User: The target is thioredoxin from Bacteroidia: MLYTNLNHIESAEEYARILNENENVTIICGRMGPLCIPVYRIAEELEQKYSHVKIYDMEYDNPESYFFHALPEVQNLMEIPFTIYYKNGEVVKATAGLQTKNQIIAILDKEFAAPVNA
The starting binder is a nanobody: QVQLVESGGGSVQAGGSLRLSCAASGSISSDYVMAWFRQAPGKGREGVAVIDYMEFLLDAVKGRFTISQDNAKNTLYLQMNSLKPEDTAMYYCAAIDPDPDDADSTGSSPLFYWGQGTQVTVSS

Predicted starting complex, target first:
């Protein structure tokens, strides 16, 4: 279990539901380690500012996180946390390891523009 | 900017104890995530302990090591008890800035400030 203020994904079923129900999703897969904790803290802050983006975490060692390990976008990524950005259920960006706040903001702004009227 | 200097390493027999210290030249405020890493010969650097508002430890050292911080002395500590030969490594202190300088994050502002390391050797 991750000790963060983010919403947690604990099953593959929950993961699938979240991606099906939300247009803009970011999922951070990691541990409670020194490379992951700073990314969780950035995400906690940005969640309050990006109301059109749903941000979740998931424990890397959860047996049901196998879908992260199978993603083609993460096959070349060598460090946790994996931060995966989904638009309409499809991966649009994936990063590995520690990220700065400005790096995450740049991705959010590029991939998840504020919603427009349908 | 922060400079970190580790001390307290050395050689001990298995079962012994050591206390590592990491003195900082700047304030190690709540803006940094403070951590200890270690690197054994021929292996990658691994996180051992991290302190933010709570302490978290590597499973292999849980119950044996304790991380703590004294803000008045600007010092991070790693208390290592019941040492095993597998704990033999160079130990590094790190200060991790999750939100480096907003003015120019593409500049020379590092995410990590690292100490030079202190050697811990545990003989059987």
């Amino acid at each position: 279990m991750l000790y963060t203020n983010l919403n947690h994904i604990e099953s593959a079923e929950e993961y699938a539901r979240i991606l099906n129900e939300n247009e803009n999703v970011t999922i951070i897969c990691g541990r409670m380690g020194p490379l992951c904790i700073p990314v969780y803290r950035i995400a906690e802050e940005l969640e309050q500012k990006y109301s059109h983006v749903k941000i979740y975490d998931m424990e890397y060692d959860n047996p049901e996180s196998y879908f992260f390990h199978a993603l083609p976008e993460v096959q070349n990524l060598m460090e946790i946390p994996f931060t995966i950005y989904y638009k309409n259920g499809e991966v649009v960006k994936a990063t590995a390891g520690l990220q700065t706040k400005n790096q995450i903001i740049a991705i959010l702004d590029k991939e998840f523009a504020a919603p427009v009227n349908a | 900017q922060v400079q970190l200097v580790e001390s307290g390493g050395g050689s001990v027999q298995a079962g012994g104890s050591l206390r590592l210290s990491c003195a900082a030249s700047g304030s190690i405020s709540s803006d940094y995530v403070m951590a200890w890493f270690r690197q054994a010969p021929g292996k990658g650097r691994e996180g051992v302990a991290v302190i933010d508002y709570m302490e978290f430890l590597l499973d292999a050292v849980k119950g044996r090591f304790t991380i703590s911080q004294d803000n008045a002395k600007n010092t991070l500590y790693l208390q290592m008890n019941s040492l095993k030969p597998e704990d033999t490594a160079m130990y590094y202190c790190a200060a991790i800035d999750p939100d480096p300088d907003d003015a120019d994050s593409t500049g020379s502002s590092p995410l990590f400030y690292w100490g030079q390391g202190t050697q811990v050797t545990v003989s059987s």
What is the site like?

Model: The target offers a largely nonpolar patch, M32 to P38 plus L98, with Y3, R41, E44 and K101 nearby. All structures and outcomes here come from computational predictions evaluated at the interface, not from measurements. Numbering is sequential along each chain, with no antibody scheme, and each trial is compared with the best design so far, the reference.

User: What does Y53G+I96W+P98T do?

Model: The starting nanobody cannot be placed reliably, so these CDR2 and CDR3 residues have no assignable partners. The variant comes out behind in the prediction and is dropped. Its placement is also uncertain, so contacts offer no explanation.

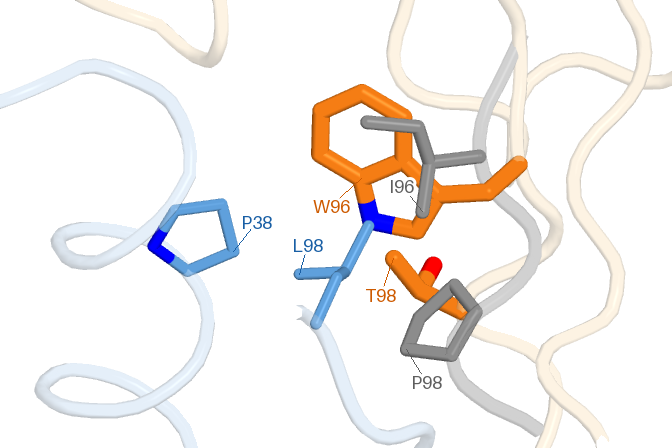
I96W+P98T near target P38 and L98, with the old binder laid onto the new pose, old side chains gray, new ones orange and target residues blue. In every panel, a dashed line is a polar contact in that particular model; the description keeps to bonds found in a majority of the models.

User: And Y53R+P100A?

Model: Again the old residues have no dependable contacts. The modelled interface improves greatly, making this the reference. Binder R53 forms a salt bridge with target E44, while A100 grazes target T100 and K101. The charge pair plausibly helps orient the nanobody, though neither substitution is tested alone.

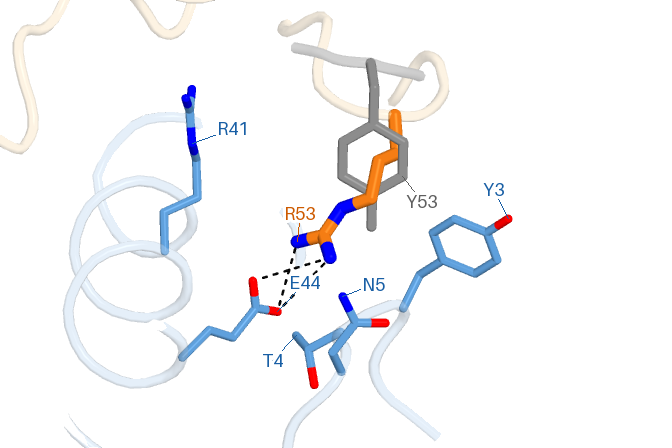
Y53R with target Y3, R41 and E44.

User: What about V50I+D101L?

Model: V50 in CDR2 rests on target G33, P34 and I37, and D101 in CDR3 brushes target N102. Predicted affinity falls sharply, so the reference stays. I50 keeps P34 and I37 but loses G33, and L101 makes only glancing contacts. Binder V33 and P98 lose target P38 and I42 respectively, and R53 nears the target's similarly charged R41. The larger isoleucine may nudge the binder out of position.

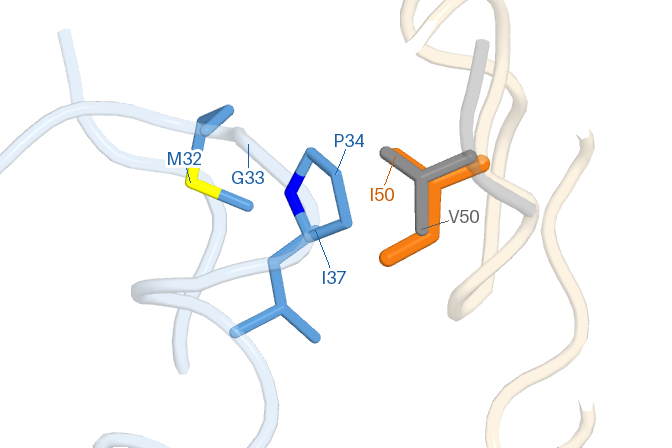
V50I with target G33, P34 and I37.

User: How does V33I+P98V+L111R fare?

Model: V33 in CDR1 touches target I37, P38 and R41. In CDR3, P98 meets target I42, and L111 meets target L98 and T100. The variant strongly outperforms in silico and becomes the reference. I33 lies against R41, V98 covers P38 and R41, and R111 has no lasting partner. Binder S109 gains a backbone-to-backbone hydrogen bond with target K101, and P110 reaches target P38. A resettled CDR3 may outweigh two apparent costs: binder D99 loses its salt bridge to K101, and R53 approaches R41. No single substitution can take the credit.

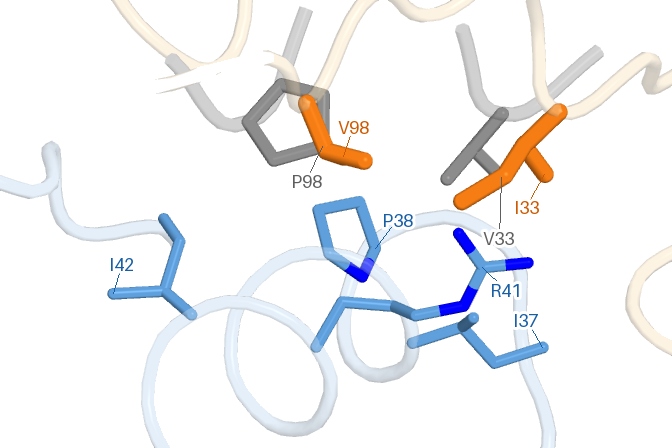
V33I+P98V with target I37, P38, R41 and I42.

User: What happens with D52T+F56L?

Model: Both sit in CDR2. D52 touches target I37 and forms a salt bridge with R41, while F56 lies on target Y3 and M32. The pair is predicted to destabilize the complex severely and is discarded. No reliable pose remains, perhaps because threonine cannot balance R41's charge and leucine lacks the broad ring.

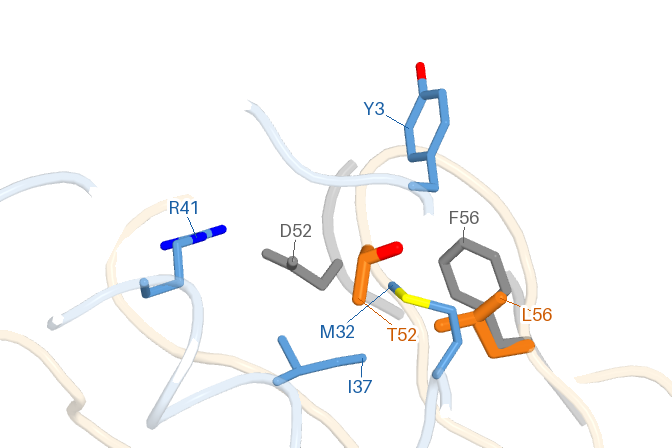
D52T+F56L laid onto the earlier design's pose, with target Y3, M32, I37 and R41.

User: And I33E+V50T?

Model: Binder I33 leans on target R41, and V50 on target P34 and I37. This comes out far behind in the prediction, leaving the reference unchanged. The binder has no clear placement. Although glutamate could in principle pair with R41, both substitutions put polar groups where nonpolar packing may be needed.

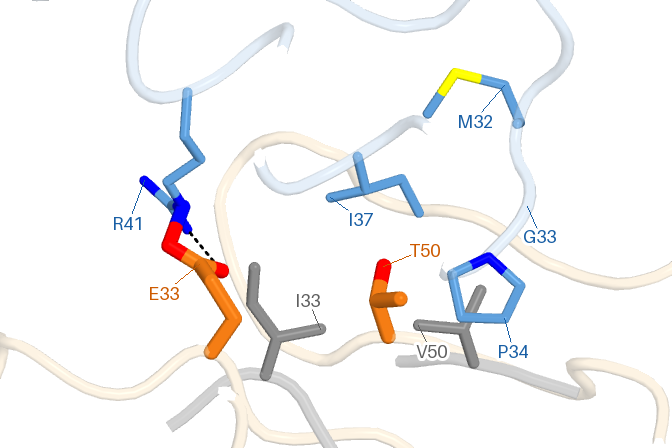
I33E+V50T with target P34, I37 and R41.

User: What does A35N+F56M+T106S do?

Model: A35 in CDR1 touches target P34, F56 meets target Y3 and M32, and T106 in CDR3 has no regular partner. The modelled interface deteriorates badly, and none is kept. The pose becomes uncertain. Asparagine may crowd P34, or flexible methionine may be a poor stand-in for the ring.

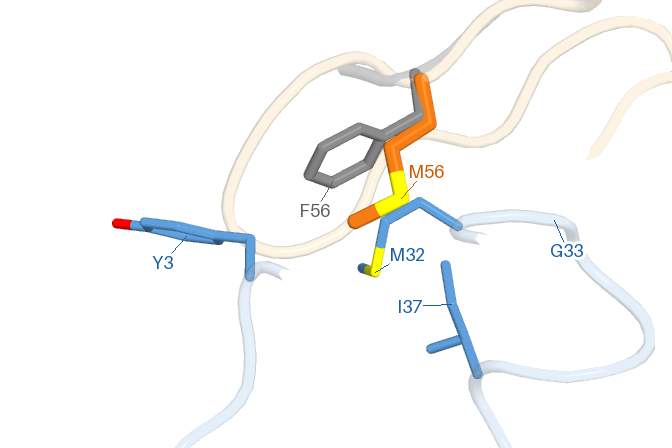
F56M laid onto the earlier design's pose, with target Y3, M32, G33 and I37.

User: How about V50Y+F112Y?

Model: V50 sits against target P34 and I37, and F112 in CDR3 against target L35 and L98. Predicted affinity falls steeply, so the reference holds. There is no trustworthy pose to inspect. Tyrosine may be too large at 50, and at 112 it could bring a hydroxyl against two leucines.

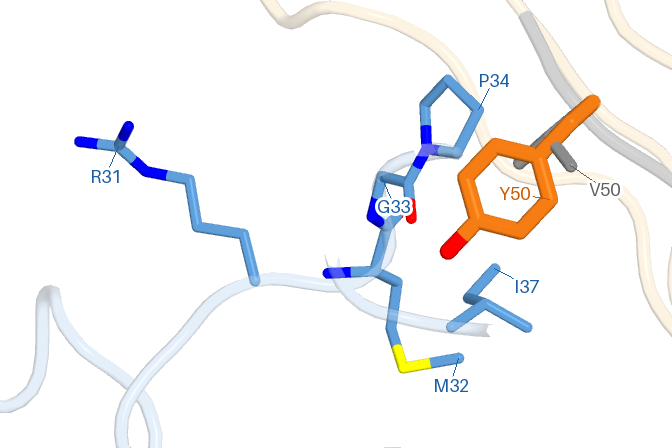
V50Y with target M32, G33, P34 and I37.

User: And I33Q+R53Q?

Model: I33 contacts target R41. R53 lies near that arginine too, resting on target Y3 and pairing with E44. The variant underperforms heavily in silico and is set aside. Q33 touches target I37 and P38, and F56 gains I37, but Q53 holds nothing steadily. Binder I96 and V98 lose P38 and R41 respectively, and S109 loses its hydrogen bond. Removing the salt bridge may loosen the whole arrangement, though Q33 could contribute.

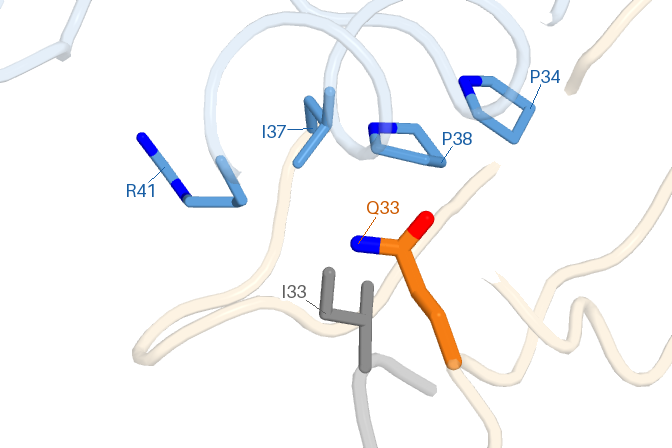
I33Q with target I37, P38 and R41.

User: What comes of S109L+P110Y?

Model: In CDR3, S109 bonds to the backbone of target K101, and P110 nestles against target P38 and L98. The modelled interface deteriorates greatly, so neither carries forward. L109 only skims target L98 and Q103, and Y110 has no stable contact, although R111 now meets target T100. The small serine and rigid proline probably support a loop shape that lets the backbones pair.

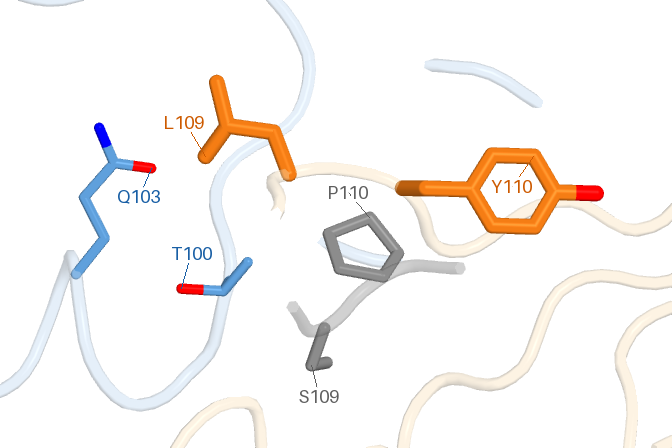
S109L+P110Y near target T100 and Q103, with the old binder laid onto the new pose.

User: What about M54G+L58D?

Model: In CDR2, M54 touches target Y3, while L58 has no consistent partner. Predicted affinity rises, and this becomes the reference. Neither G54 nor D58 contacts the target steadily, so the contacts do not explain the gain. Glycine might ease the turn beside R53, or aspartate might suit an exposed position.

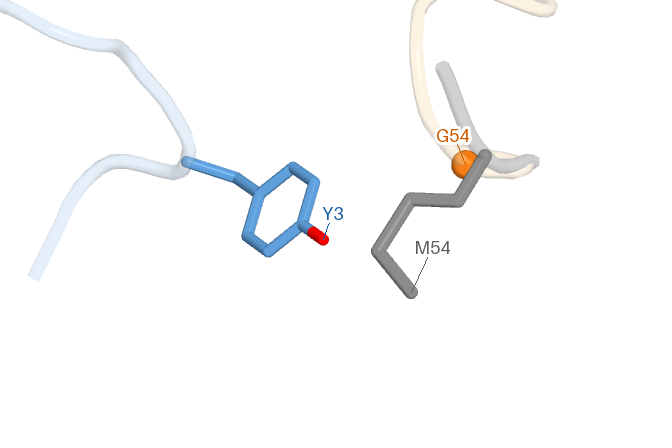
M54G with target Y3.

User: And A100I+S105D+G107Y?

Model: These CDR3 residues make only faint contact, A100 with target K101 and the others with target N102. The prediction is essentially level, and the reference is retained. I100 makes a backbone hydrogen bond to K101, D105 has no steady partner, and Y107 still grazes N102. These positions seem peripheral enough to accept quite different side chains.

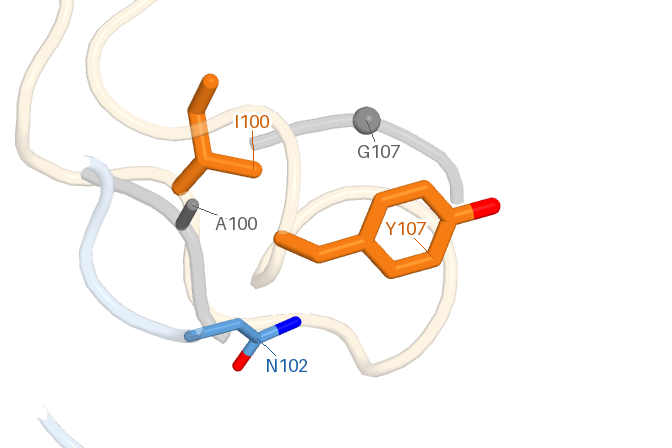
A100I+G107Y near target N102, with the old binder laid onto the new pose.

User: How does R53F+S109M fare?

Model: R53 pairs with target E44 and rests on Y3, while S109 both touches and hydrogen-bonds to target K101. The variant comes out far behind in the prediction and is dropped. F53 lies on target R41, and M109 and P110 meet target T100. This new packing apparently cannot replace the salt bridge and backbone bond, even with the repulsion near R41 removed.

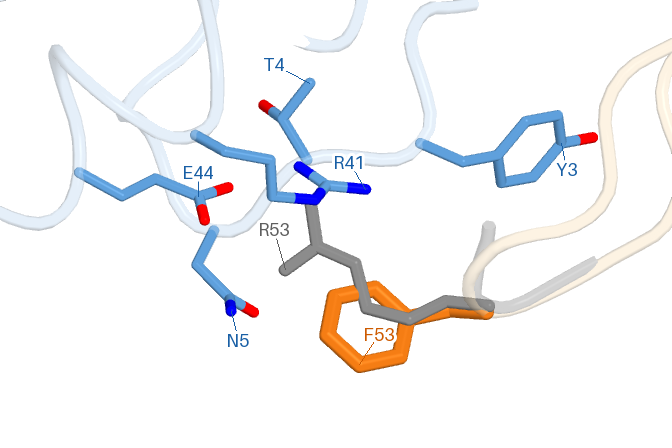
R53F with target Y3, R41 and E44.

User: What does A35I+D102G do?

Model: A35 sits against target P34, and D102 in CDR3 brushes target N102. Together the substitutions are predicted to destabilize the complex greatly, so the reference stands. The binder can no longer be placed reliably. As with A35N, a larger side chain may not fit beside P34, though glycine could also loosen CDR3.

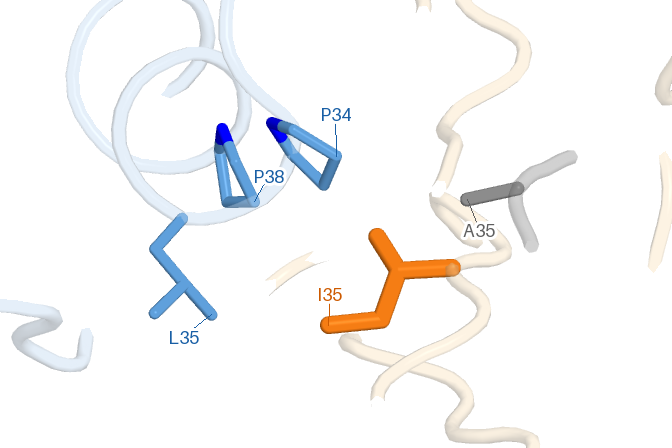
A35I with target P34, L35 and P38.

User: And V50F+D101Y?

Model: V50 covers target G33, P34 and I37, while binder D101 now has no persistent contact. The variant underperforms by a wide margin in silico and is not kept. No dependable pose emerges. Crowding at 50 is a likely cause, consistent with the isoleucine and tyrosine variants.

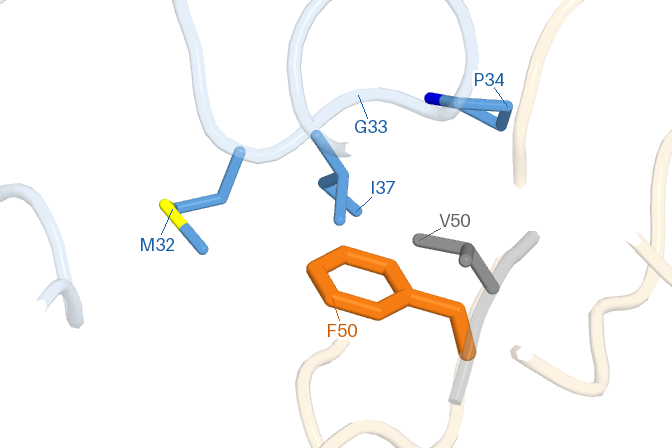
V50F with target G33, P34 and I37.

User: Which design is best overall?

Model: The one carrying V33I+Y53R+M54G+L58D+P98V+P100A+L111R, which comes out far ahead of the start in the prediction and has a confidently modelled interface.
Its sequence is: QVQLVESGGGSVQAGGSLRLSCAASGSISSDYIMAWFRQAPGKGREGVAVIDRGEFLDDAVKGRFTISQDNAKNTLYLQMNSLKPEDTAMYYCAAIDVDADDADSTGSSPRFYWGQGTQVTVSS

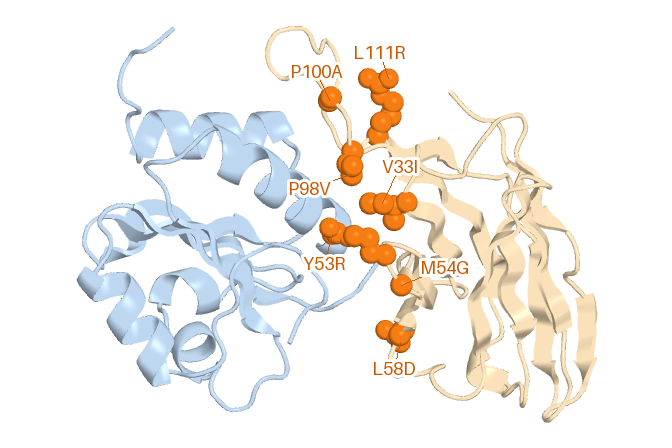
The whole final complex, with the target pale blue, the binder pale orange and side chains that differ from the start as orange spheres.

User: So what does this target want from a binder?

Model: Substitutions always come in groups here, so preferences at single positions are inferences. The predictions favor a close nonpolar fit around target P34, using compact A35 and V50 alongside framework F37. Binder I96, V98 and P110 cover target P38, F112 meets target L35 and L98, and F56 lays its ring on target Y3 and M32.

Around that patch they favor complementary charges, with binder D52 facing target R41 and R53 facing target E44. They also favor a CDR3 shape that lets S109 pair with the backbone of target K101.

They disfavor variants that add bulk or polarity at binder 35 or 50, put polar residues at 33, remove either salt bridge or the ring at 56, or enlarge 109 and 110. Binder positions 100, 105 and 107 appear to leave more freedom.